User: A methionine on a target loop sits among several hydrophobic side chains of this minibinder. The target is a PD-(D/E)XK nuclease family transposase from Thermotogota.

Target: MEKKYLNPLIDYTFKKVFGNEKHKEILIHFLNSLGIGSQGHKIADVRILDHTIEKRFRPNKNSIMDIKATFSNGEPVNIEVHILPYTHVAQRATYHLAKMYSDQAEQSDDDDKLHNTVVVNVLGHNQFEHDKIHSVYRMLDSKTCEKLCDTLEIHFLEMPKIGTSSQKLGKELTGWLLFLTDPGNQRTIELGKEVGEIGQAINLLEELSQSREERAIAEEREKALNDERSFGNVE

Starting binder: MKKKKKKKKKKERALQLAISILFVDEDGDNFFNDDELTEEDLKVMDKIYKQTGFKPAGEKNENPKKSILKLFRYIIKLFS

In silico complex, binder last:
Amino acid sequence: MEKKYLNPLIDYTFKKVFGNEKHKEILIHFLNSLGIGSQGHKIADVRILDHTIEKRFRPNKNSIMDIKATFSNGEPVNIEVHILPYTHVAQRATYHLAKMYSDQAEQSDDDDKLHNTVVVNVLGHNQFEHDKIHSVYRMLDSKTCEKLCDTLEIHFLEMPKIGTSSQKLGKELTGWLLFLTDPGNQRTIELGKEVGEIGQAINLLEELSQSREERAIAEEREKALNDERSFGNVE
Amino acid sequence: MKKKKKKKKKKERALQLAISILFVDEDGDNFFNDDELTEEDLKVMDKIYKQTGFKPAGEKNENPKKSILKLFRYIIKLFS
Repeated sequence: MEKKYLNPLIDYTFKKVFGNEKHKEILIHFLNSLGIGSQGHKIADVRILDHTIEKRFRPNKNSIMDIKATFSNGEPVNIEVHILPYTHVAQRATYHLAKMYSDQAEQSDDDDKLHNTVVVNVLGHNQFEHDKIHSVYRMLDSKTCEKLCDTLEIHFLEMPKIGTSSQKLGKELTGWLLFLTDPGNQRTIELGKEVGEIGQAINLLEELSQSREERAIAEEREKALNDERSFGNVE
Repeated sequence: MKKKKKKKKKKERALQLAISILFVDEDGDNFFNDDELTEEDLKVMDKIYKQTGFKPAGEKNENPKKSILKLFRYIIKLFS
């Protein structure tokens, strides 16, 4: 039986919803629900660097959204959203964060120009033994827990934990997690009526899901991703 | 064959140790579930501190951005 909604965790579909330049408020609201930076400043604007959505599957290139964001105080932050990474997730997230931050220094001798840097991992599997759906790792002194420098964060969202975790999350993040895992659920729909940006995302997903062409692209990419993971798990 | 797998395992452990120096959650926990540090692990960590100038927990970093950049470069090289 065909599902009413496309799977928003498939990279093509995720990018069509969250990477929609005509509805930047969707991405801004999602990113702010994660508490990025958490110093009383919210993300006020985004520019999505990878506008090209490959209709044909390409390994790893299409599973990352590159975002240049600005906090409400004018400070820049570079964000990568990794969509359904599946092997060596923590190491790869650290590599990407290190690369994004370090490459800025190679273009300038002035360390004051280094931008805040964040990696967000949206996971279809359980990565860690802890109970948290949303876990955040920051560059802190492990003894004093004080921030060492800029905002340098790695976020993990472990979707399978949404039904079992005791973690208390804000209403907005809960709504996004329900949208991502069960967009047709009555609770998701009701949250979309309360949070306008979630309602907009549901409407975009519905439009995509009613398009024969969009469904064919998304389903082909889902099959390609499943096949890749089957080969990667042979060891 | 065994020498290649042993070297790869050491490189992966060094990467895990470098990452654990950098990133902690709000409870002070790093990415590791099992926090058993061997004498070999401690030697690797000491080498990382010396190479990067990054200070151990509780010690003040005089130039934290510079030390962080060196530690990031160390991590990046482990992927090459």

How does the design meet that methionine?

Model: Binder L22, F23, I68 and F72 surround it, at target position M139. The binder's third helix also lies along the target helix spanning A90 to A105. All structures and outcomes here are computed, with binding judged by a model rather than measured.

User: The first step swaps binder F23M and F79R. F23 rests against target T94, L97, Y137 to M139 and I154, and F79 against Q91 and Y95. What happens?

Model: The pair comes out behind the start in the prediction. M23 reaches target E153 but loses T94, while R79 leaves Q91 and approaches R92. Poorer packing and repulsion between the arginines may both contribute.

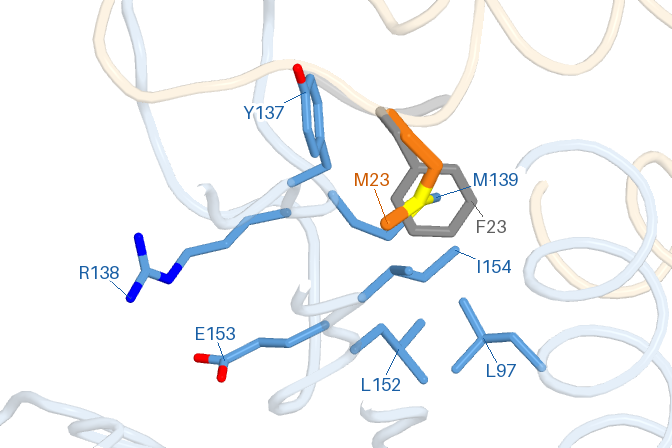
Binder F23M near target L97, Y137 and M139, with the old side chain gray, the new one orange and target residues blue. These views use one predicted model apiece and draw its polar contacts as dashes; the text follows the consensus of the predictions, so the two can differ.

User: What about K65L with F79Y? Binder K65 hydrogen-bonds to the backbone of target D111 and forms a salt bridge with D150.

Model: This comes out ahead in the prediction and becomes the current lead. L65 packs against target Y101, D111 and L114, and Y79 adds R92 to the old ring's contacts. Hydrophobic packing may be worth more than an exposed salt bridge, though either swap could be responsible.

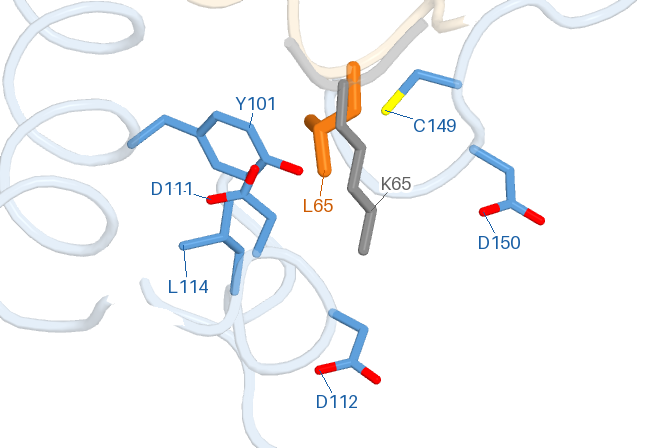
Binder K65L beside target Y101, D111, L114 and D150.

User: Next are E12R and L69F. Binder E12 grazes target H88, and L69 touches Y101 and A105.

Model: The prediction puts this far behind the current lead. R12 finds no lasting partner, F69 trades target Y101 for S102, and binder L65 loses its contacts. The ring probably crowds its neighbor.

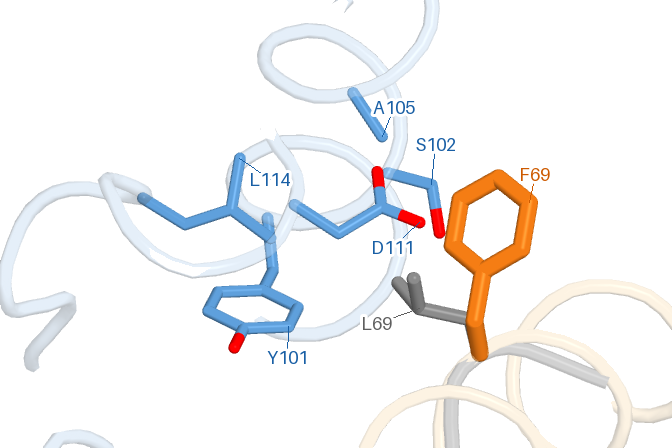
Binder L69F among target Y101, S102 and A105.

User: And F23Y with I76M? Binder F23 sits in its pocket by target L97, and I76 meets Y95, A98 and K99.

Model: They come out far behind, with no reliable placement predicted. A hydroxyl could be costly in that largely nonpolar pocket, but M76 may matter too.

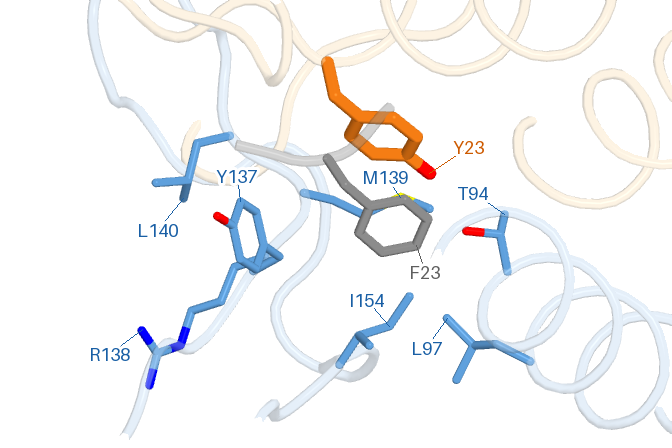
Binder F23Y, laid onto the earlier pose, near target T94, L97 and I154.

User: How do L22A and F31L fare? Binder L22 touches target M139, and F31 touches A90, F128, Y137, I154 and F156.

Model: They come out ahead in the prediction, joining K65L and F79Y in the current lead. A22 only brushes target R138 and M139, and L31 keeps F128, Y137 and F156. Binder F23 gains target L152, F54 gains M139 and L69 regains S102, so the smaller side chains may let others settle closer.

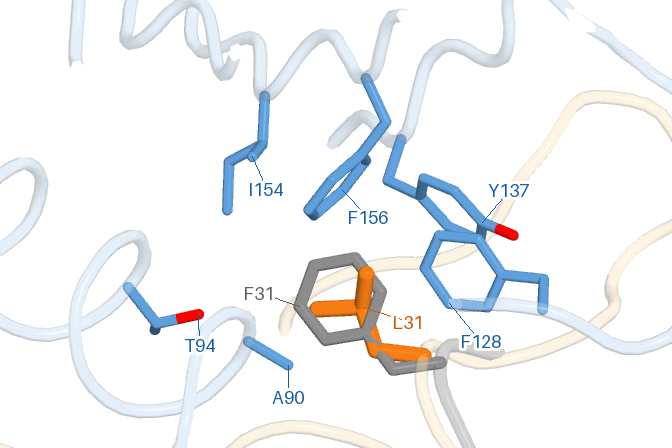
Binder F31L beside target F128, Y137 and F156.

User: Now E26V and F72W. Binder E26 forms a salt bridge with target K132, while F72 nestles among L97, A98, Y101, M139 and L152.

Model: In the prediction, this falls far behind and has no dependable pose. Tryptophan may be too bulky there, and valine cannot form the salt bridge.

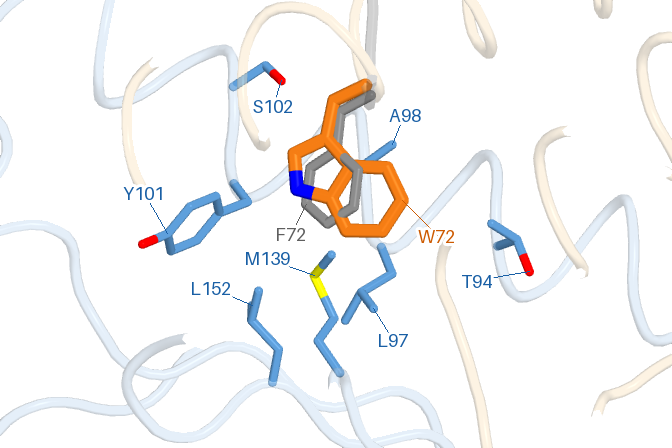
Binder F72W amid target L97, A98, Y101 and M139.

User: What of N30Q and Y79F? Binder N30 skims target Y137, and Y79 lies against Q91, R92 and Y95.

Model: The prediction places them behind. Q30 skims target Y137 and S142, and F79 keeps the same partners, while binder F23 loses target L152 and F72 loses L97. Tyrosine's hydroxyl may help at this polar edge, but no contact shows how.

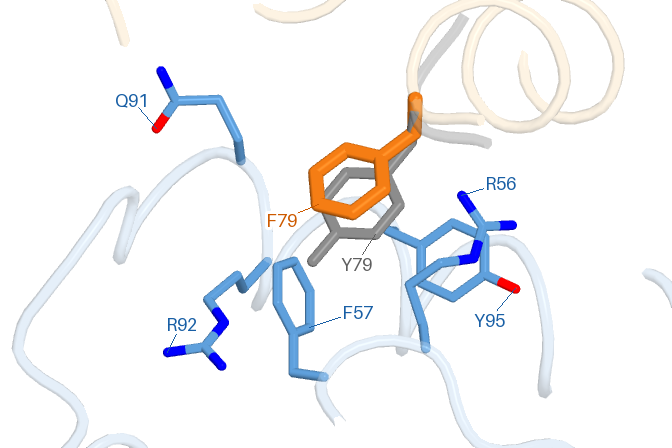
Binder Y79F near target Q91, R92 and Y95.

User: Then I68Q with F72Y? Binder I68 touches target M139 and C149, beside the F72 pocket.

Model: This step comes out far behind in the prediction. Q68 loses target C149, and Y72 loses L97 and L152. Both bring polar groups to a greasy patch, a likely cost.

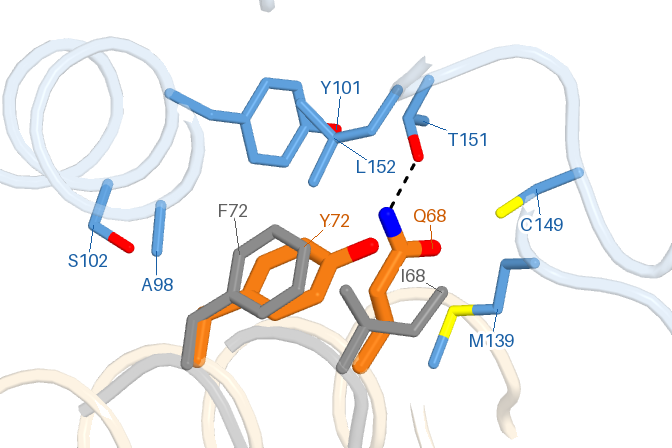
Binder F72Y and I68Q near target Y101, M139, C149 and L152.

User: Consider V24R and F72I, again changing that pocket's ring. Binder V24 touches target L140 and S142 and shares a backbone hydrogen bond with R138.

Model: Their predicted standing is far behind. The binder shifts, and neither new residue holds a contact. Isoleucine may underfill the pocket, while arginine may unsettle the backbone pairing.

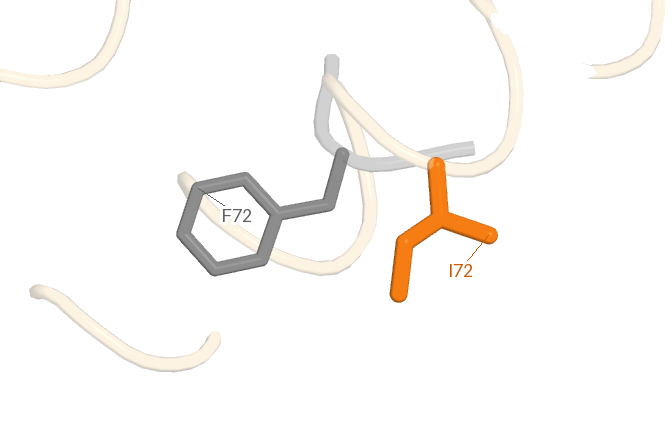
Binder F72I, with the old binder laid onto the new pose and no target residue near enough to draw.

User: How about Q16E and N33D? Binder Q16 grazes target Q91, and N33 grazes F128 and E129.

Model: They come out about level in the prediction, so the current lead stays. E16 still grazes Q91. D33 hydrogen-bonds to the backbone of target E129 but nears its negative charge, effects that may cancel.

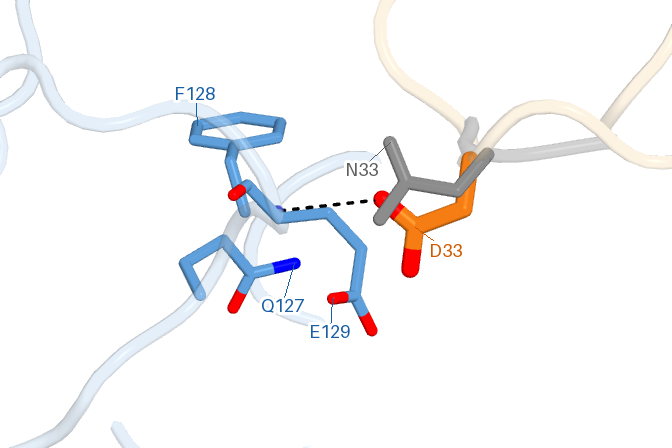
Binder N33D beside target F128 and E129.

User: And A57P with P64E? Binder A57 rests on target K143, and P64 brushes L148.

Model: The prediction leaves them far behind, without a trustworthy pose. Adding one proline and removing another could distort the loop leading into the third helix.

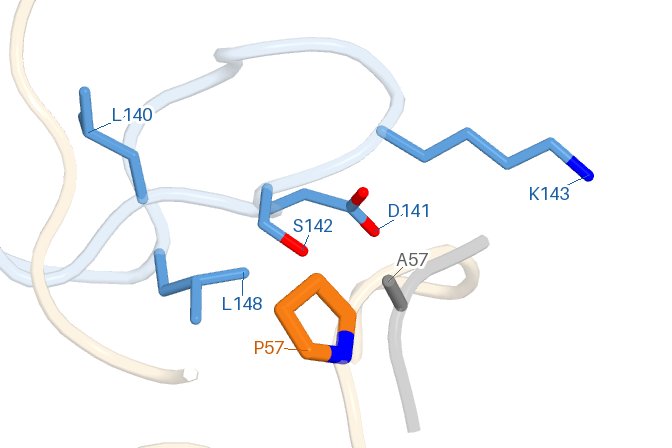
Binder A57P, laid onto the earlier pose, near target D141, S142 and K143.

User: Next, F32Y and L65A. Binder F32 touches target A90 and Q91, and L65 touches Y101 and L114.

Model: This comes out behind in the prediction. Y32 keeps only A90 and A65 makes no stable contact, despite new bonds from binder D25 to target K132 and P56 to S142. Alanine seems too short to replace leucine's packing.

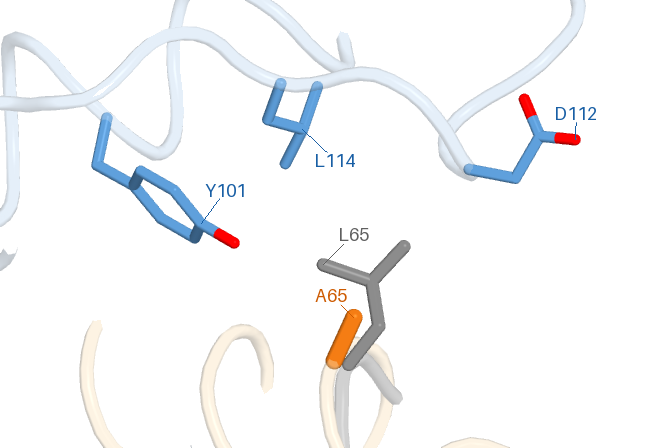
Binder L65A near target Y101 and L114.

User: What about I19L and F54W? Binder I19 meets target Q91 and T94, and F54 meets M139 and L148.

Model: Far behind is where the prediction puts them. Both keep their partners, so their own contacts don't explain it. Binder F23 loses target L152 and F72 loses L97, suggesting that the new shapes loosen the central packing.

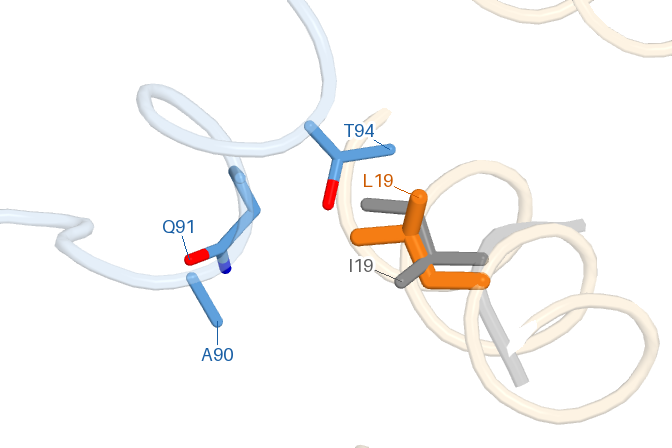
Binder I19L beside target A90, Q91 and T94.

User: Suppose F72Y comes with Y79Q, changing the binder rings against target L97 and Y95 respectively?

Model: The design comes out far behind, and its predicted placement is uncertain. As with the earlier F72Y, a buried hydroxyl is a suspect, and glutamine also removes the ring facing Y95.

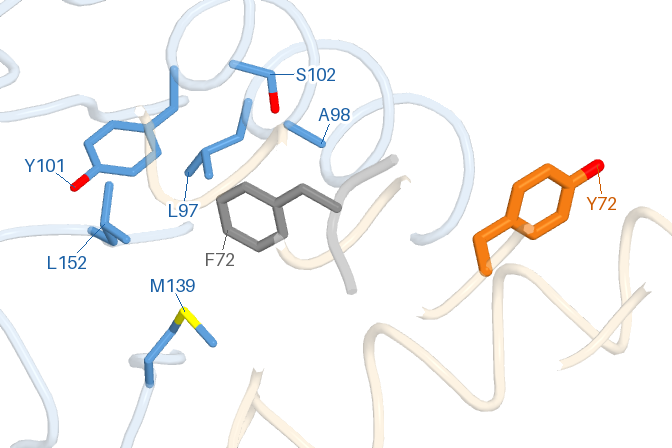
Binder F72Y, laid onto the earlier pose, among target L97, Y101 and L152.

User: And F23Y with P64F? Binder F23 now also reaches target L152, while P64 only brushes L148.

Model: These land far behind in the prediction, with no reliable pose. That fits a pocket intolerant of tyrosine, although losing P64 could also disturb the helix's start.

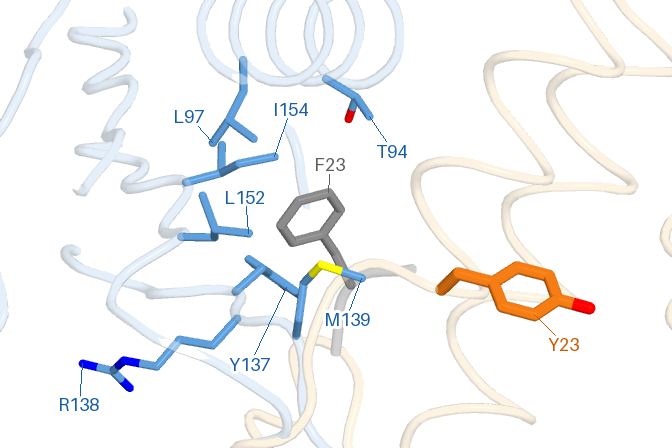
Binder F23Y, laid onto the earlier pose, near target L97, Y137 and L152.

User: How about L15Y and I75V? Binder L15 touches target Q91, and I75 touches T94.

Model: They come out far behind in the prediction. Y15 hydrogen-bonds to target T94 and the Q91 backbone, but V75 loses its contact, and binder F23 and F72 lose L152 and L97 respectively. The new bonds apparently cannot offset poorer packing.

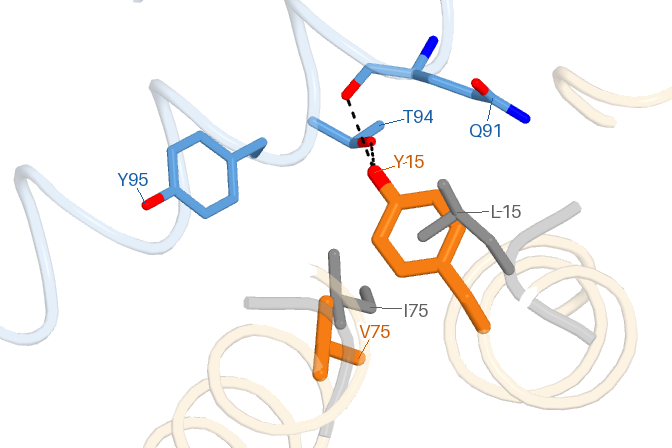
Binder L15Y and I75V near target Q91, T94 and Y95.

User: Which design is best overall?

Model: The one carrying L22A, F31L, K65L and F79Y. It comes out far ahead of the start, with a confidently predicted interface.

Final binder: MKKKKKKKKKKERALQLAISIAFVDEDGDNLFNDDELTEEDLKVMDKIYKQTGFKPAGEKNENPLKSILKLFRYIIKLYS

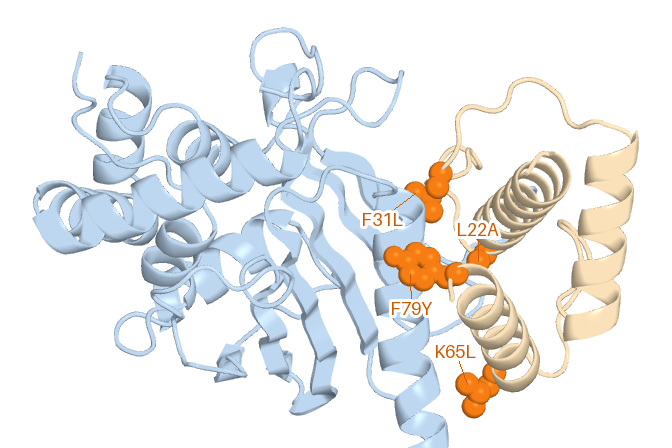
The final complex, with the target pale blue, the binder pale orange and changed side chains as orange spheres.

User: What does this target want from a binder?

Model: The swaps all come in pairs, so single-position preferences are inferences. The predictions favor phenylalanine at binder 23 and 72, filling the hydrophobic surface around target L97, M139 and L152. Around them, they favor leucine at binder 65 and 69 against target Y101 and L114, and isoleucine at 19, 68, 75 and 76. Binder Y79 suits the edge by target R92 and Y95, and the smaller A22 and L31 work well together.

The favored design also keeps backbone hydrogen bonds from binder V24 and G58 to target R138 and D141, and salt bridges from binder E26 and D27 to target K132.

The predictions argue against polar groups or size changes at the two central rings, extra bulk at binder 54 or 69, proline changes at 57 and 64, and hydrogen bonds gained at the expense of packing.